A glutamate projects from a helix of the bacterial plasmid stabilization protein, carrying a negative charge between leucines on the same surface. This protein was the target for a nanobody, whose residues are numbered sequentially here rather than by an antibody scheme.

Target sequence: MNRSFRPEPEASVELEHAALWYEHERPGLGAEFLDAIDATLDRIAQWPDAAPRVGGLPSDVPARRAPVSGFPYHIAYLVMPAAIRILAFAHDNREPGYWFSRVKG

Starting nanobody: EVQLQESGGGLVQAGGSLRLSCAASGSTISDNSMGWYRQAPGKQREVVAVINSSGSAPYVDSVKGRFTISRDNAKNTVYLQMNSLKPEDTAVYYCNVLLPGLSLGGEWGKGTLVTVSS

Computed backbone of the complex, before any changes:
Amino acid sequence: MNRSFRPEPEASVELEHAALWYEHERPGLGAEFLDAIDATLDRIAQWPDAAPRVGGLPSDVPARRAPVSGFPYHIAYLVMPAAIRILAFAHDNREPGYWFSRVKG
Amino acid sequence: EVQLQESGGGLVQAGGSLRLSCAASGSTISDNSMGWYRQAPGKQREVVAVINSSGSAPYVDSVKGRFTISRDNAKNTVYLQMNSLKPEDTAVYYCNVLLPGLSLGGEWGKGTLVTVSS
């Protein structure tokens, strides 16, 4: 099954702000962060059911989280028949579940 | 899959302006976050500006207030308006998709060279 990614608006903002924050820390680091994100999305596309489930959501909302190698981030996502919704690009230190309301989209 | 073609670069005097274009073909980019990057000789590629599908556009500090990223979804094109150019802005400029799908097999284009003379 060939699925496209569908990022939530809030997730897109998170990605953009993180990339620019890393770029400010060191020239080129934002680009490295985005490369790590791409690698994680590639793994999600290949094995959408491999990442751990996110706890604390209703049983009919089987969202998963995938760690971003080399950065303190993970991608929260939900597999749909024709798409993979990206719910969050979440920093590992943020309150778990801060993005849960996005599942209603 | 999407193909991206950068254009609009050239030689310009410091203080001048250029508008870069990133035309997409093969797929619609209206739902994608897009970014402009640059790479100067001997340096890492760096992010310059990003724009999401709703038009929100954050920038790195070094270009904030001077560069404006925009999109025209009817033309399937993203732009970078560069004003008050400095010699430090000299680089090859590239566009690419930040999210999603297309980055799984996408390649960087040739870019467009911007040279800012003092």

All structures and effects on binding were computational judgments drawn from a predicted interface, and none was measured. That glutamate, the target's Glu16, initially formed hydrogen bonds with the binder's Ser33 in CDR1 and Asn52 in CDR2. The binder's CDR3 reached the target's Pro7, Leu15 and Phe89, while its framework lay along the stretch from Leu20 to Leu34. Each candidate was made from the working design, the best sequence up to that point. Replacements always refer to the binder, and their contact partners to the target.

The first candidate was Ile51Phe/Leu98Thr/Leu104Tyr. Leu98 in CDR3 had rested against the target's Leu15 and Glu16, Ile51 had grazed Glu16, and Leu104 had no lasting partner. The binder was predicted to hold on far more loosely than the starting design, and no reliable arrangement of the complex emerged. A shorter, polar threonine may have covered Leu15 poorly, although the replacements could not be judged separately.

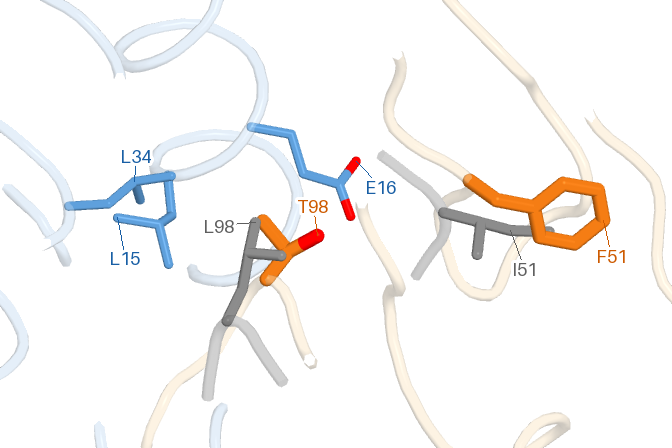
Leu98Thr and Ile51Phe near Leu15, Glu16 and Leu34, with old side chains in gray, new ones in orange and target residues in blue. Dashes in these pictures mark polar contacts in a single prediction; the description keeps to bonds found in a majority of the models.

In Pro58Asn/Ser103Leu/Leu104Pro, only Pro58 in CDR2 had been in steady contact, lying against the target's Leu20. According to the prediction, this variant bound better, and it became the working design. Asn58 still met Leu20, and the new CDR3 residues found no stable partners, so these contacts did not explain the gain. A change in loop shape was possible, since the neighboring Leu102 now lay against the target's Phe5 and Leu41.

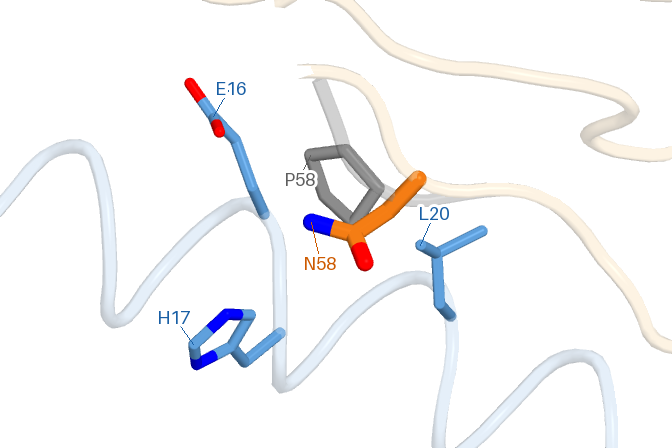
Pro58Asn beside the target's Glu16, His17 and Leu20.

Asn58Tyr/Tyr59Arg/Leu98Thr altered Asn58, which lay on the target's Leu20, Tyr59, which brushed it, and Leu98, then against Leu15 and Leu34. Binding was rated as likely to be far poorer than that of the working design, and the complex could not be placed with confidence. Threonine at 98 was shared with the first candidate, casting suspicion on it without clearing the CDR2 replacements.

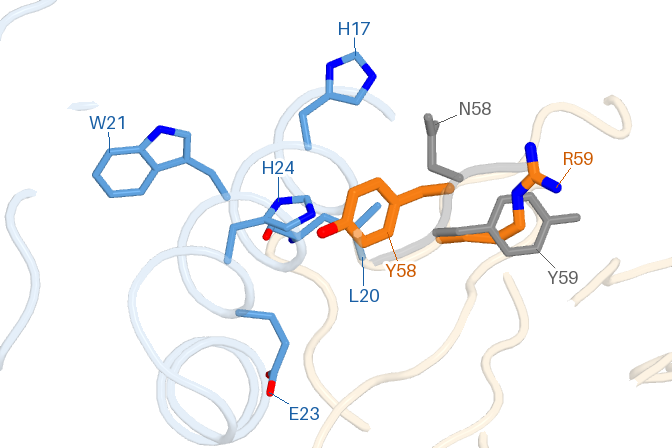
Asn58Tyr and Tyr59Arg, laid onto the earlier design's pose, near the target's Leu20, Glu23 and His24.

Val50Pro/Gly101Arg/Leu102Arg came next. Val50 had contacted the target's Glu16, Gly101 had formed a backbone hydrogen bond with Asp38, and Leu102 had covered Phe5 and Leu41. Had this set been adopted, the predicted hold would have been much weaker. No dependable binding mode was found. Arginines might have suited the acidic neighborhood, but one displaced a leucine from a hydrophobic patch, and proline may have distorted the binder's strand at 50.

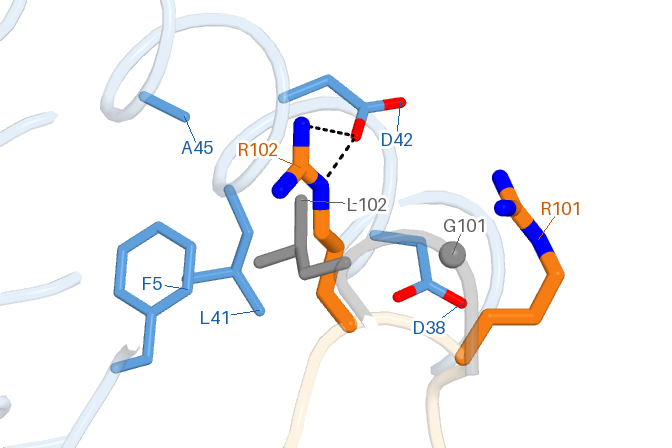
Gly101Arg and Leu102Arg near the target's Phe5, Asp38, Leu41 and Asp42.

Ser33Asn/Asn52Ala/Leu99Met involved Ser33, hydrogen-bonded to the target's Glu16, Asn52, by then only skimming it, and Leu99, seated among Leu15, Ile37, Leu41 and Phe89. In terms of predicted binding, it was a large step backward. Asn33 lost the hydrogen bond, and Ala52 stayed peripheral. Met99 kept most of the hydrophobic partners, exchanging Ile37 for Pro7, but the binder's Leu98 came away from Leu15. Both the polar anchor and the hydrophobic fit appeared to have suffered.

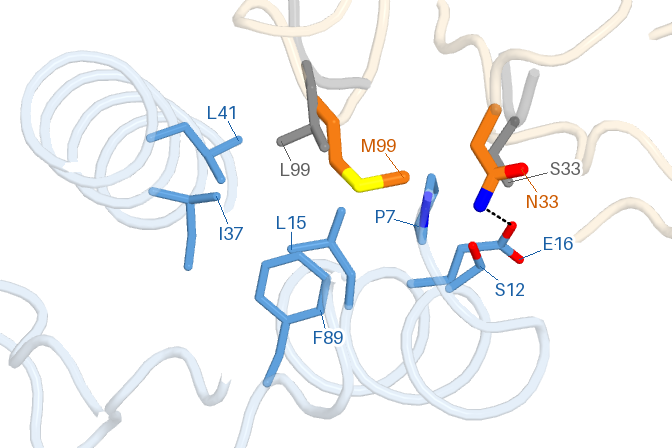
Leu99Met and Ser33Asn with the target's Pro7, Leu15, Glu16, Ile37, Leu41 and Phe89.

With Val50Tyr/Leu98Arg/Leu102Ile, the affected contacts were those of Val50 with the target's Glu16, Leu98 with Leu15 and Leu34, and Leu102 with Phe5 and Leu41. Once these replacements were made, the modelled interaction was severely undermined, leaving the binder's position uncertain. A charge between the target's leucines and a bulky ring at 50 were both plausible causes.

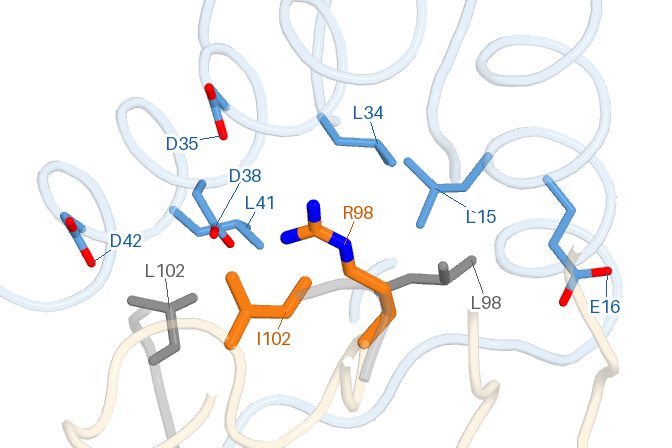
Leu102Ile and Leu98Arg, laid onto the earlier design's pose, near the target's Leu15, Leu34, Asp38 and Leu41.

Asn52Ser/Tyr59Phe/Pro100Leu changed two residues at the margins of the target's Glu16 and Leu20, together with Pro100, which leaned on Asp38. Afterwards the binder was expected to hold on more tightly, and all three replacements were carried forward. Ser52 and Phe59 remained marginal, whereas Leu100 kept the Asp38 contact and added a backbone hydrogen bond. Proline lacks an amide hydrogen, so its removal may have permitted this bond, though its contribution was not isolated. The binder's Ser33 and Leu98 also settled against Glu16, and its Val60 against His24.

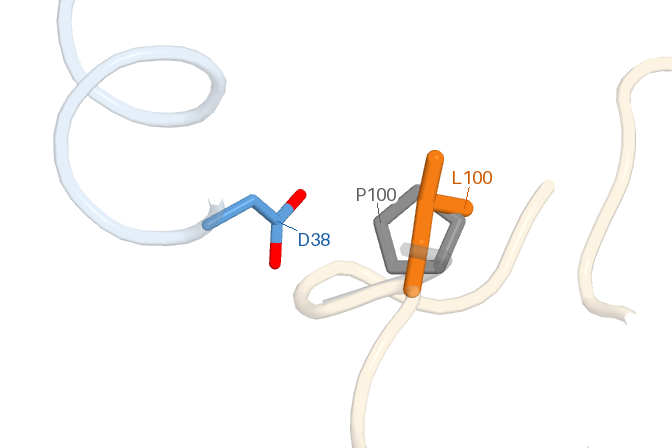
Pro100Leu beside the target's Asp38.

The candidate Ser33Gln/Asn58Leu/Leu98Asp exchanged Ser33 and Leu98, both touching the target's Glu16 and the latter also Leu15, along with Asn58 on Leu20. The prediction had it binding far worse than the working design. The nanobody took up a different position, with Leu58 against Glu23 and Ala31, Gln33 scarcely reaching Glu16, and Asp98 disengaged. A carboxylate was probably ill suited to a place beside both a leucine and another acid.

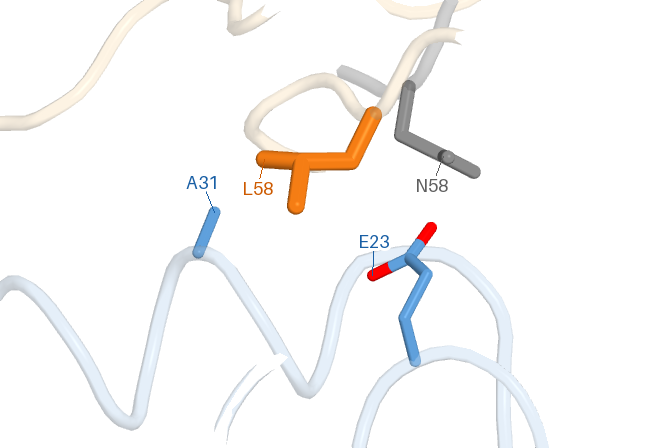
Asn58Leu with the target's Glu23 and Ala31, the old binder laid onto the new pose.

In Asn58Ser/Leu98Val/Leu102Arg, the outgoing residues had contacted the target's Leu20, Leu15 and Glu16, and Phe5 and Pro7, respectively. Binding was judged likely to be much weaker. The smaller Ser58 hardly reached Leu20, and Val98 retained only Leu15. Arg102 left its hydrophobic partners to form a salt bridge with Asp38, which apparently could not offset the packing lost across these positions.

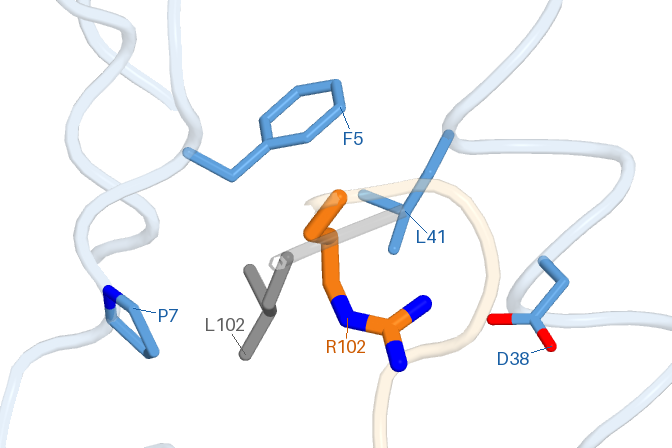
Leu102Arg among the target's Phe5, Pro7, Asp38 and Leu41.

Leu98Phe/Leu100Ile/Leu102Lys replaced three CDR3 leucines: Leu98 at the target's Leu15 and Glu16, Leu100 at Asp38, and Leu102 at Phe5 and Pro7. With this set, the target was expected to be held more weakly. Phe98 kept its partners and added Leu34, but Ile100 lacked the backbone hydrogen bond, and Lys102 merely brushed Asp38 and Asp42. The binder's Val60 and Asp61 also lost interactions with His24. Uncovering Phe5 and Pro7 may again have been costly.

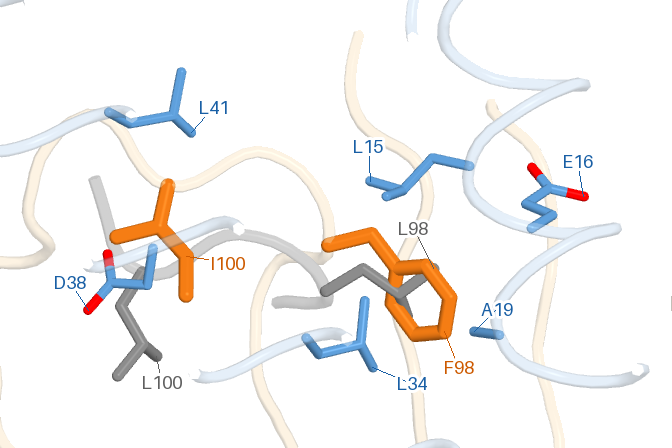
Leu98Phe and Leu100Ile with the target's Leu15, Glu16, Leu34 and Asp38.

Ser52Tyr/Phe59Leu/Gly101Asn concerned residues with only glancing contacts: Ser52 with the target's Glu16, Phe59 with Leu20 and His24, and Gly101 with Phe5 and Asp38. For computed binding, it was a major setback. Asn101 gained hydrogen bonds to Asp38 and Asp42 and met Phe5 and Leu41, while Leu59 lost contact. Tyr52 pressed against Glu16, and the binder's Ser33 lost its hold on that residue. The ring may have crowded out an interaction worth more than those gained.

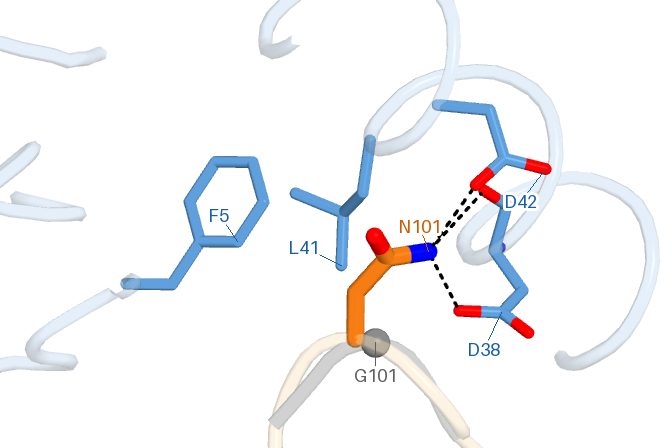
Gly101Asn with the target's Phe5, Asp38, Leu41 and Asp42.

Leu98Ile was tested alone, at the residue lying against the target's Leu15 and Glu16. Once it was made, the predicted interaction weakened. Ile98 kept Leu15 but not Glu16, and the distant backbone hydrogen bond between the binder's Asp61 and the target's His24 disappeared. Because the two side chains are isomers, the result pointed to shape, with branching close to the backbone seemingly fitting less well.

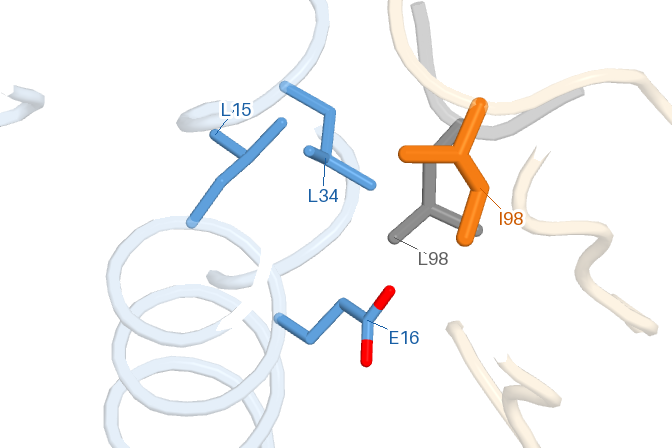
Leu98Ile near the target's Leu15, Glu16 and Leu34.

Ser33Lys/Gly101Leu/Leu102Ile acted on Ser33, bonded to the target's Glu16, Gly101, just within reach of Phe5 and Asp38, and Leu102, on Phe5 and Pro7. The modelled grip was far looser than that of the working design, with no trustworthy placement. Although lysine complemented Glu16 in charge, it may have been too long for a space filled by serine, and added bulk at 101 could also have interfered.

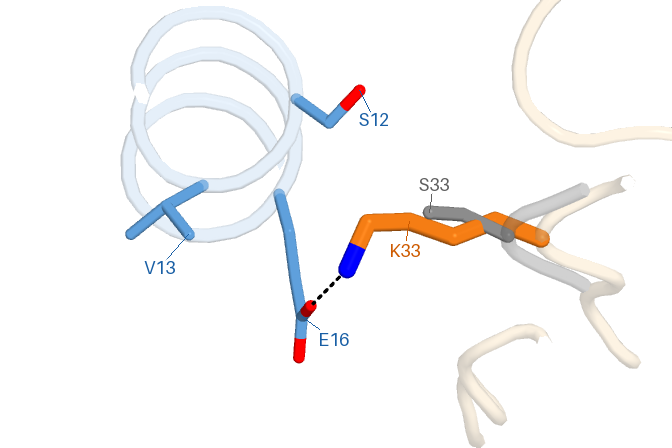
Ser33Lys near the target's Ser12, Val13 and Glu16.

Before Phe59Val/Leu100Tyr/Leu102Pro, Phe59 had skirted the target's Leu20 and His24, Leu100 had bonded to Asp38, and Leu102 had covered Phe5 and Pro7. The variant was predicted to bind much worse. Val59 had no steady partner, Tyr100 lacked the hydrogen bond, and Pro102 only grazed Ser4 and Phe5. The binder's framework also lost interactions with His24. A ring at 100 and a rigid proline at 102 may together have kept CDR3 from seating.

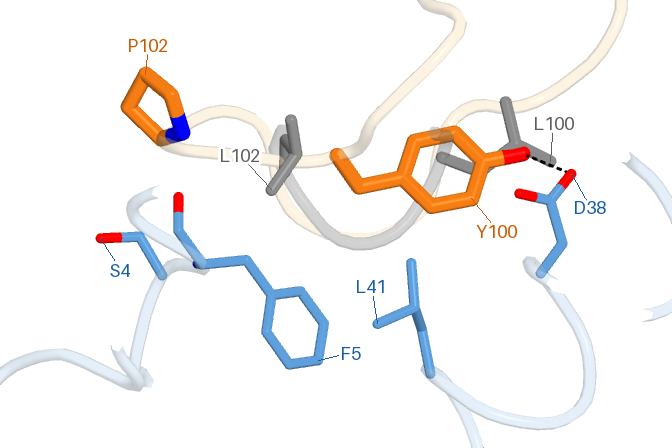
Leu100Tyr and Leu102Pro near the target's Ser4, Phe5, Asp38 and Leu41, the old binder laid onto the new pose.

Ser52Gln/Leu98Phe/Leu99His replaced Ser52, at the edge of the target's Glu16, Leu98, against Leu15 and Glu16, and Leu99, amid Leu15, Ile37, Leu41 and Phe89. Its binding was probably far poorer, as computed. Gln52 bonded to Glu16, and His99 bonded to Ser12 and touched Pro7, but the histidine had left the hydrophobic cluster. Phe98 met Glu16, Ala19 and Leu34 while losing Leu15. The new polar bonds seemed a poor exchange for that nonpolar contact.

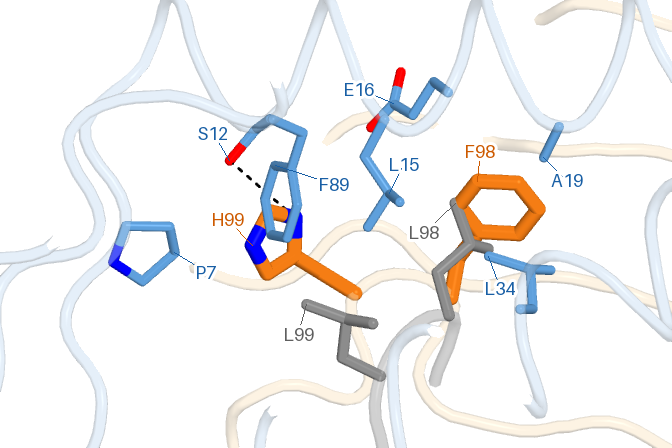
Leu99His and Leu98Phe with the target's Pro7, Ser12, Leu15, Glu16, Leu34 and Phe89.

In Ser33Asn/Leu99Tyr/Leu100Asp, the original residues had engaged the target's Glu16, the cluster around Leu15 and Phe89, and Asp38, respectively. Adopting it would have greatly weakened the predicted hold, and no credible complex was obtained. Tyrosine may have been too large for the cluster, while aspartate at 100 would be expected to repel Asp38.

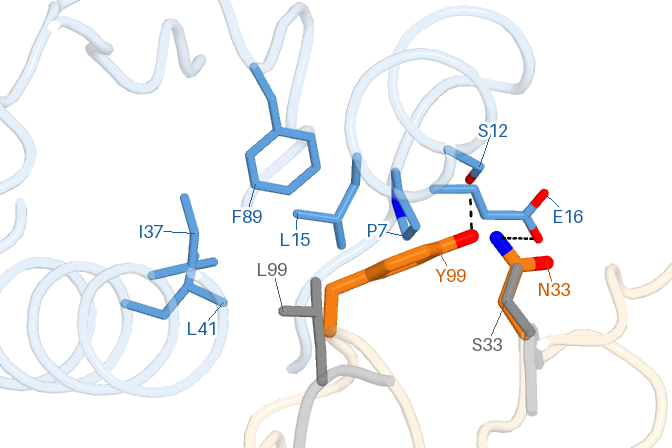
Leu99Tyr and Ser33Asn near the target's Leu15, Glu16, Ile37, Leu41 and Phe89.

Ser33Lys/Leu98Ile/Leu102Tyr revisited Ser33 at the target's Glu16, Leu98 at Leu15 and Glu16, and Leu102 at Phe5 and Pro7. Predicted binding fell a long way behind the working design, and the binder's placement was unresolved. Since Leu98Ile alone had cost less, the lysine, the tyrosine or both probably added to the loss.

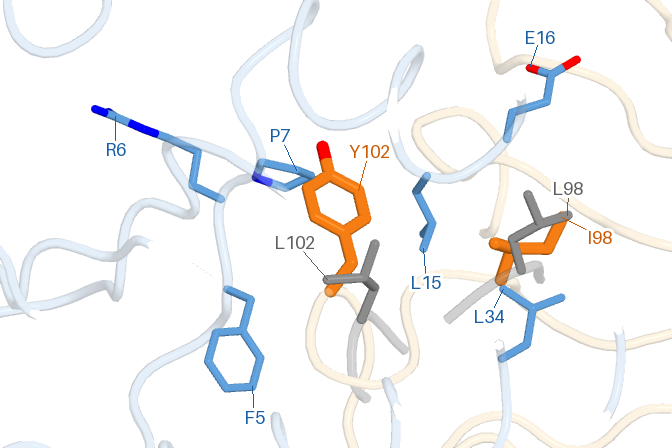
Leu102Tyr and Leu98Ile near the target's Phe5, Pro7, Leu15 and Glu16.

Ser33Leu/Phe59Tyr/Leu100Ile changed the residues hydrogen-bonded to the target's Glu16 and Asp38, along with Phe59 at the fringe of Leu20 and His24. The modelled interaction was weakened. Leu33, having no hydroxyl, only brushed Ser12 and Glu16, although the binder's Asn58 now bonded to Glu16. Ile100 kept the backbone bond to Asp38 without the close packing, Tyr59 disengaged, and the framework drew away from His24. The new bond apparently did not cover these losses.

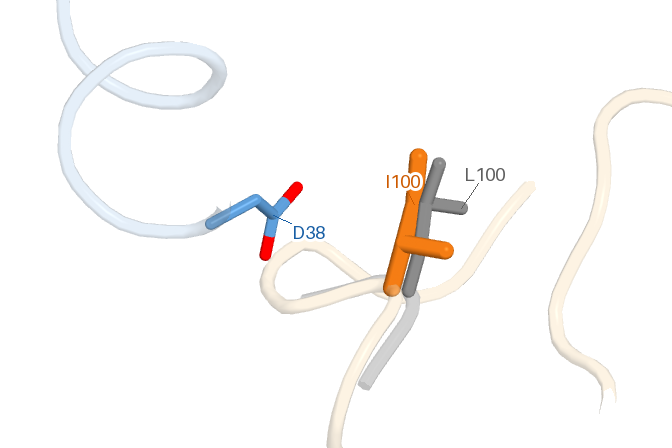
Leu100Ile beside the target's Asp38.

Leu100Arg was a single replacement of the residue that rested on the target's Asp38 and bonded to it through the backbone. The binder was then predicted to hold on more tightly than the working design, and the replacement was kept. Arg100 preserved both interactions. No salt bridge was seen, so the contacts left the gain unexplained, but a positive charge near Asp38 and Asp42 plausibly suited this acidic surface.

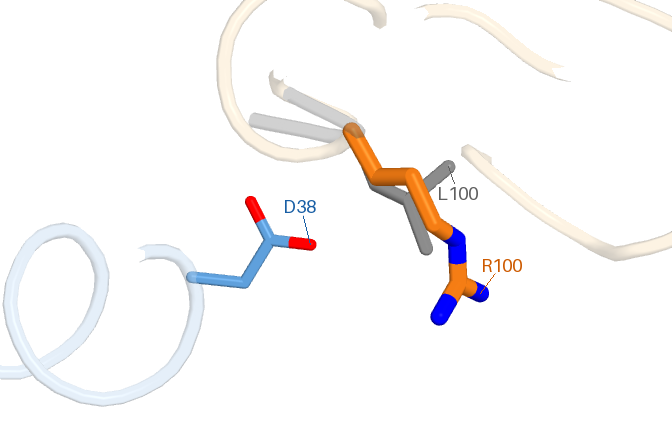
Leu100Arg beside the target's Asp38.

This candidate was the best overall, with a confidently modelled interface and far better predicted binding than the starting nanobody. It carried Asn52Ser/Pro58Asn/Tyr59Phe/Pro100Arg/Ser103Leu/Leu104Pro.

Final sequence: EVQLQESGGGLVQAGGSLRLSCAASGSTISDNSMGWYRQAPGKQREVVAVISSSGSANFVDSVKGRFTISRDNAKNTVYLQMNSLKPEDTAVYYCNVLLRGLLPGGEWGKGTLVTVSS

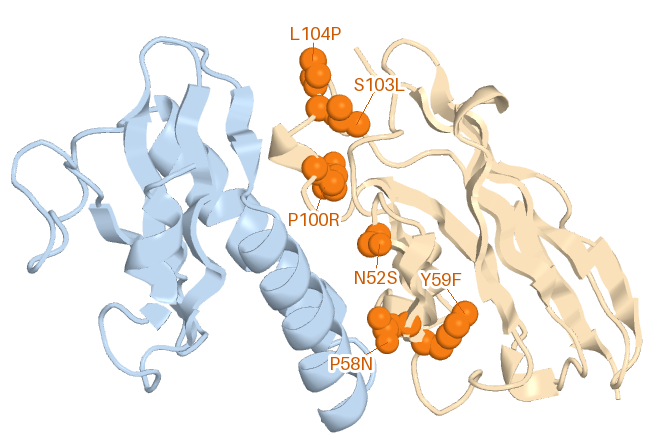
The final complex, with the target in pale blue, the binder in pale orange and side chains that differ from the start as orange spheres.

The predictions favored a binder that covered the target's hydrophobic surface with leucines from CDR3: Leu98 against Leu15, Glu16 and Leu34, Leu99 among Leu15, Ile37, Leu41 and Phe89, and Leu102 over Phe5 and Pro7. The target's Glu16 was best met by a small hydrogen-bonding serine at 33, and its Asp38 by arginine at 100, with a backbone able to bond. The binder's Val50 and Asn58 covered Leu20. Its framework, never varied, completed the interface, with Tyr37 on the target's Leu34, Gln44 bonded to Arg26 and Glu32, and Val47, Val60 and Asp61 along Glu23 and His24.

The predictions disfavored candidates with charged, polar, aromatic or differently branched residues in place of the three leucines, larger side chains at 33, 52 or 101, or an acid at 100, although only Leu98Ile among these was tested alone. New hydrogen bonds and salt bridges did not rescue candidates that gave up existing contacts. Added charge was favored only where it faced an acidic part of the target and left the hydrophobic contacts intact.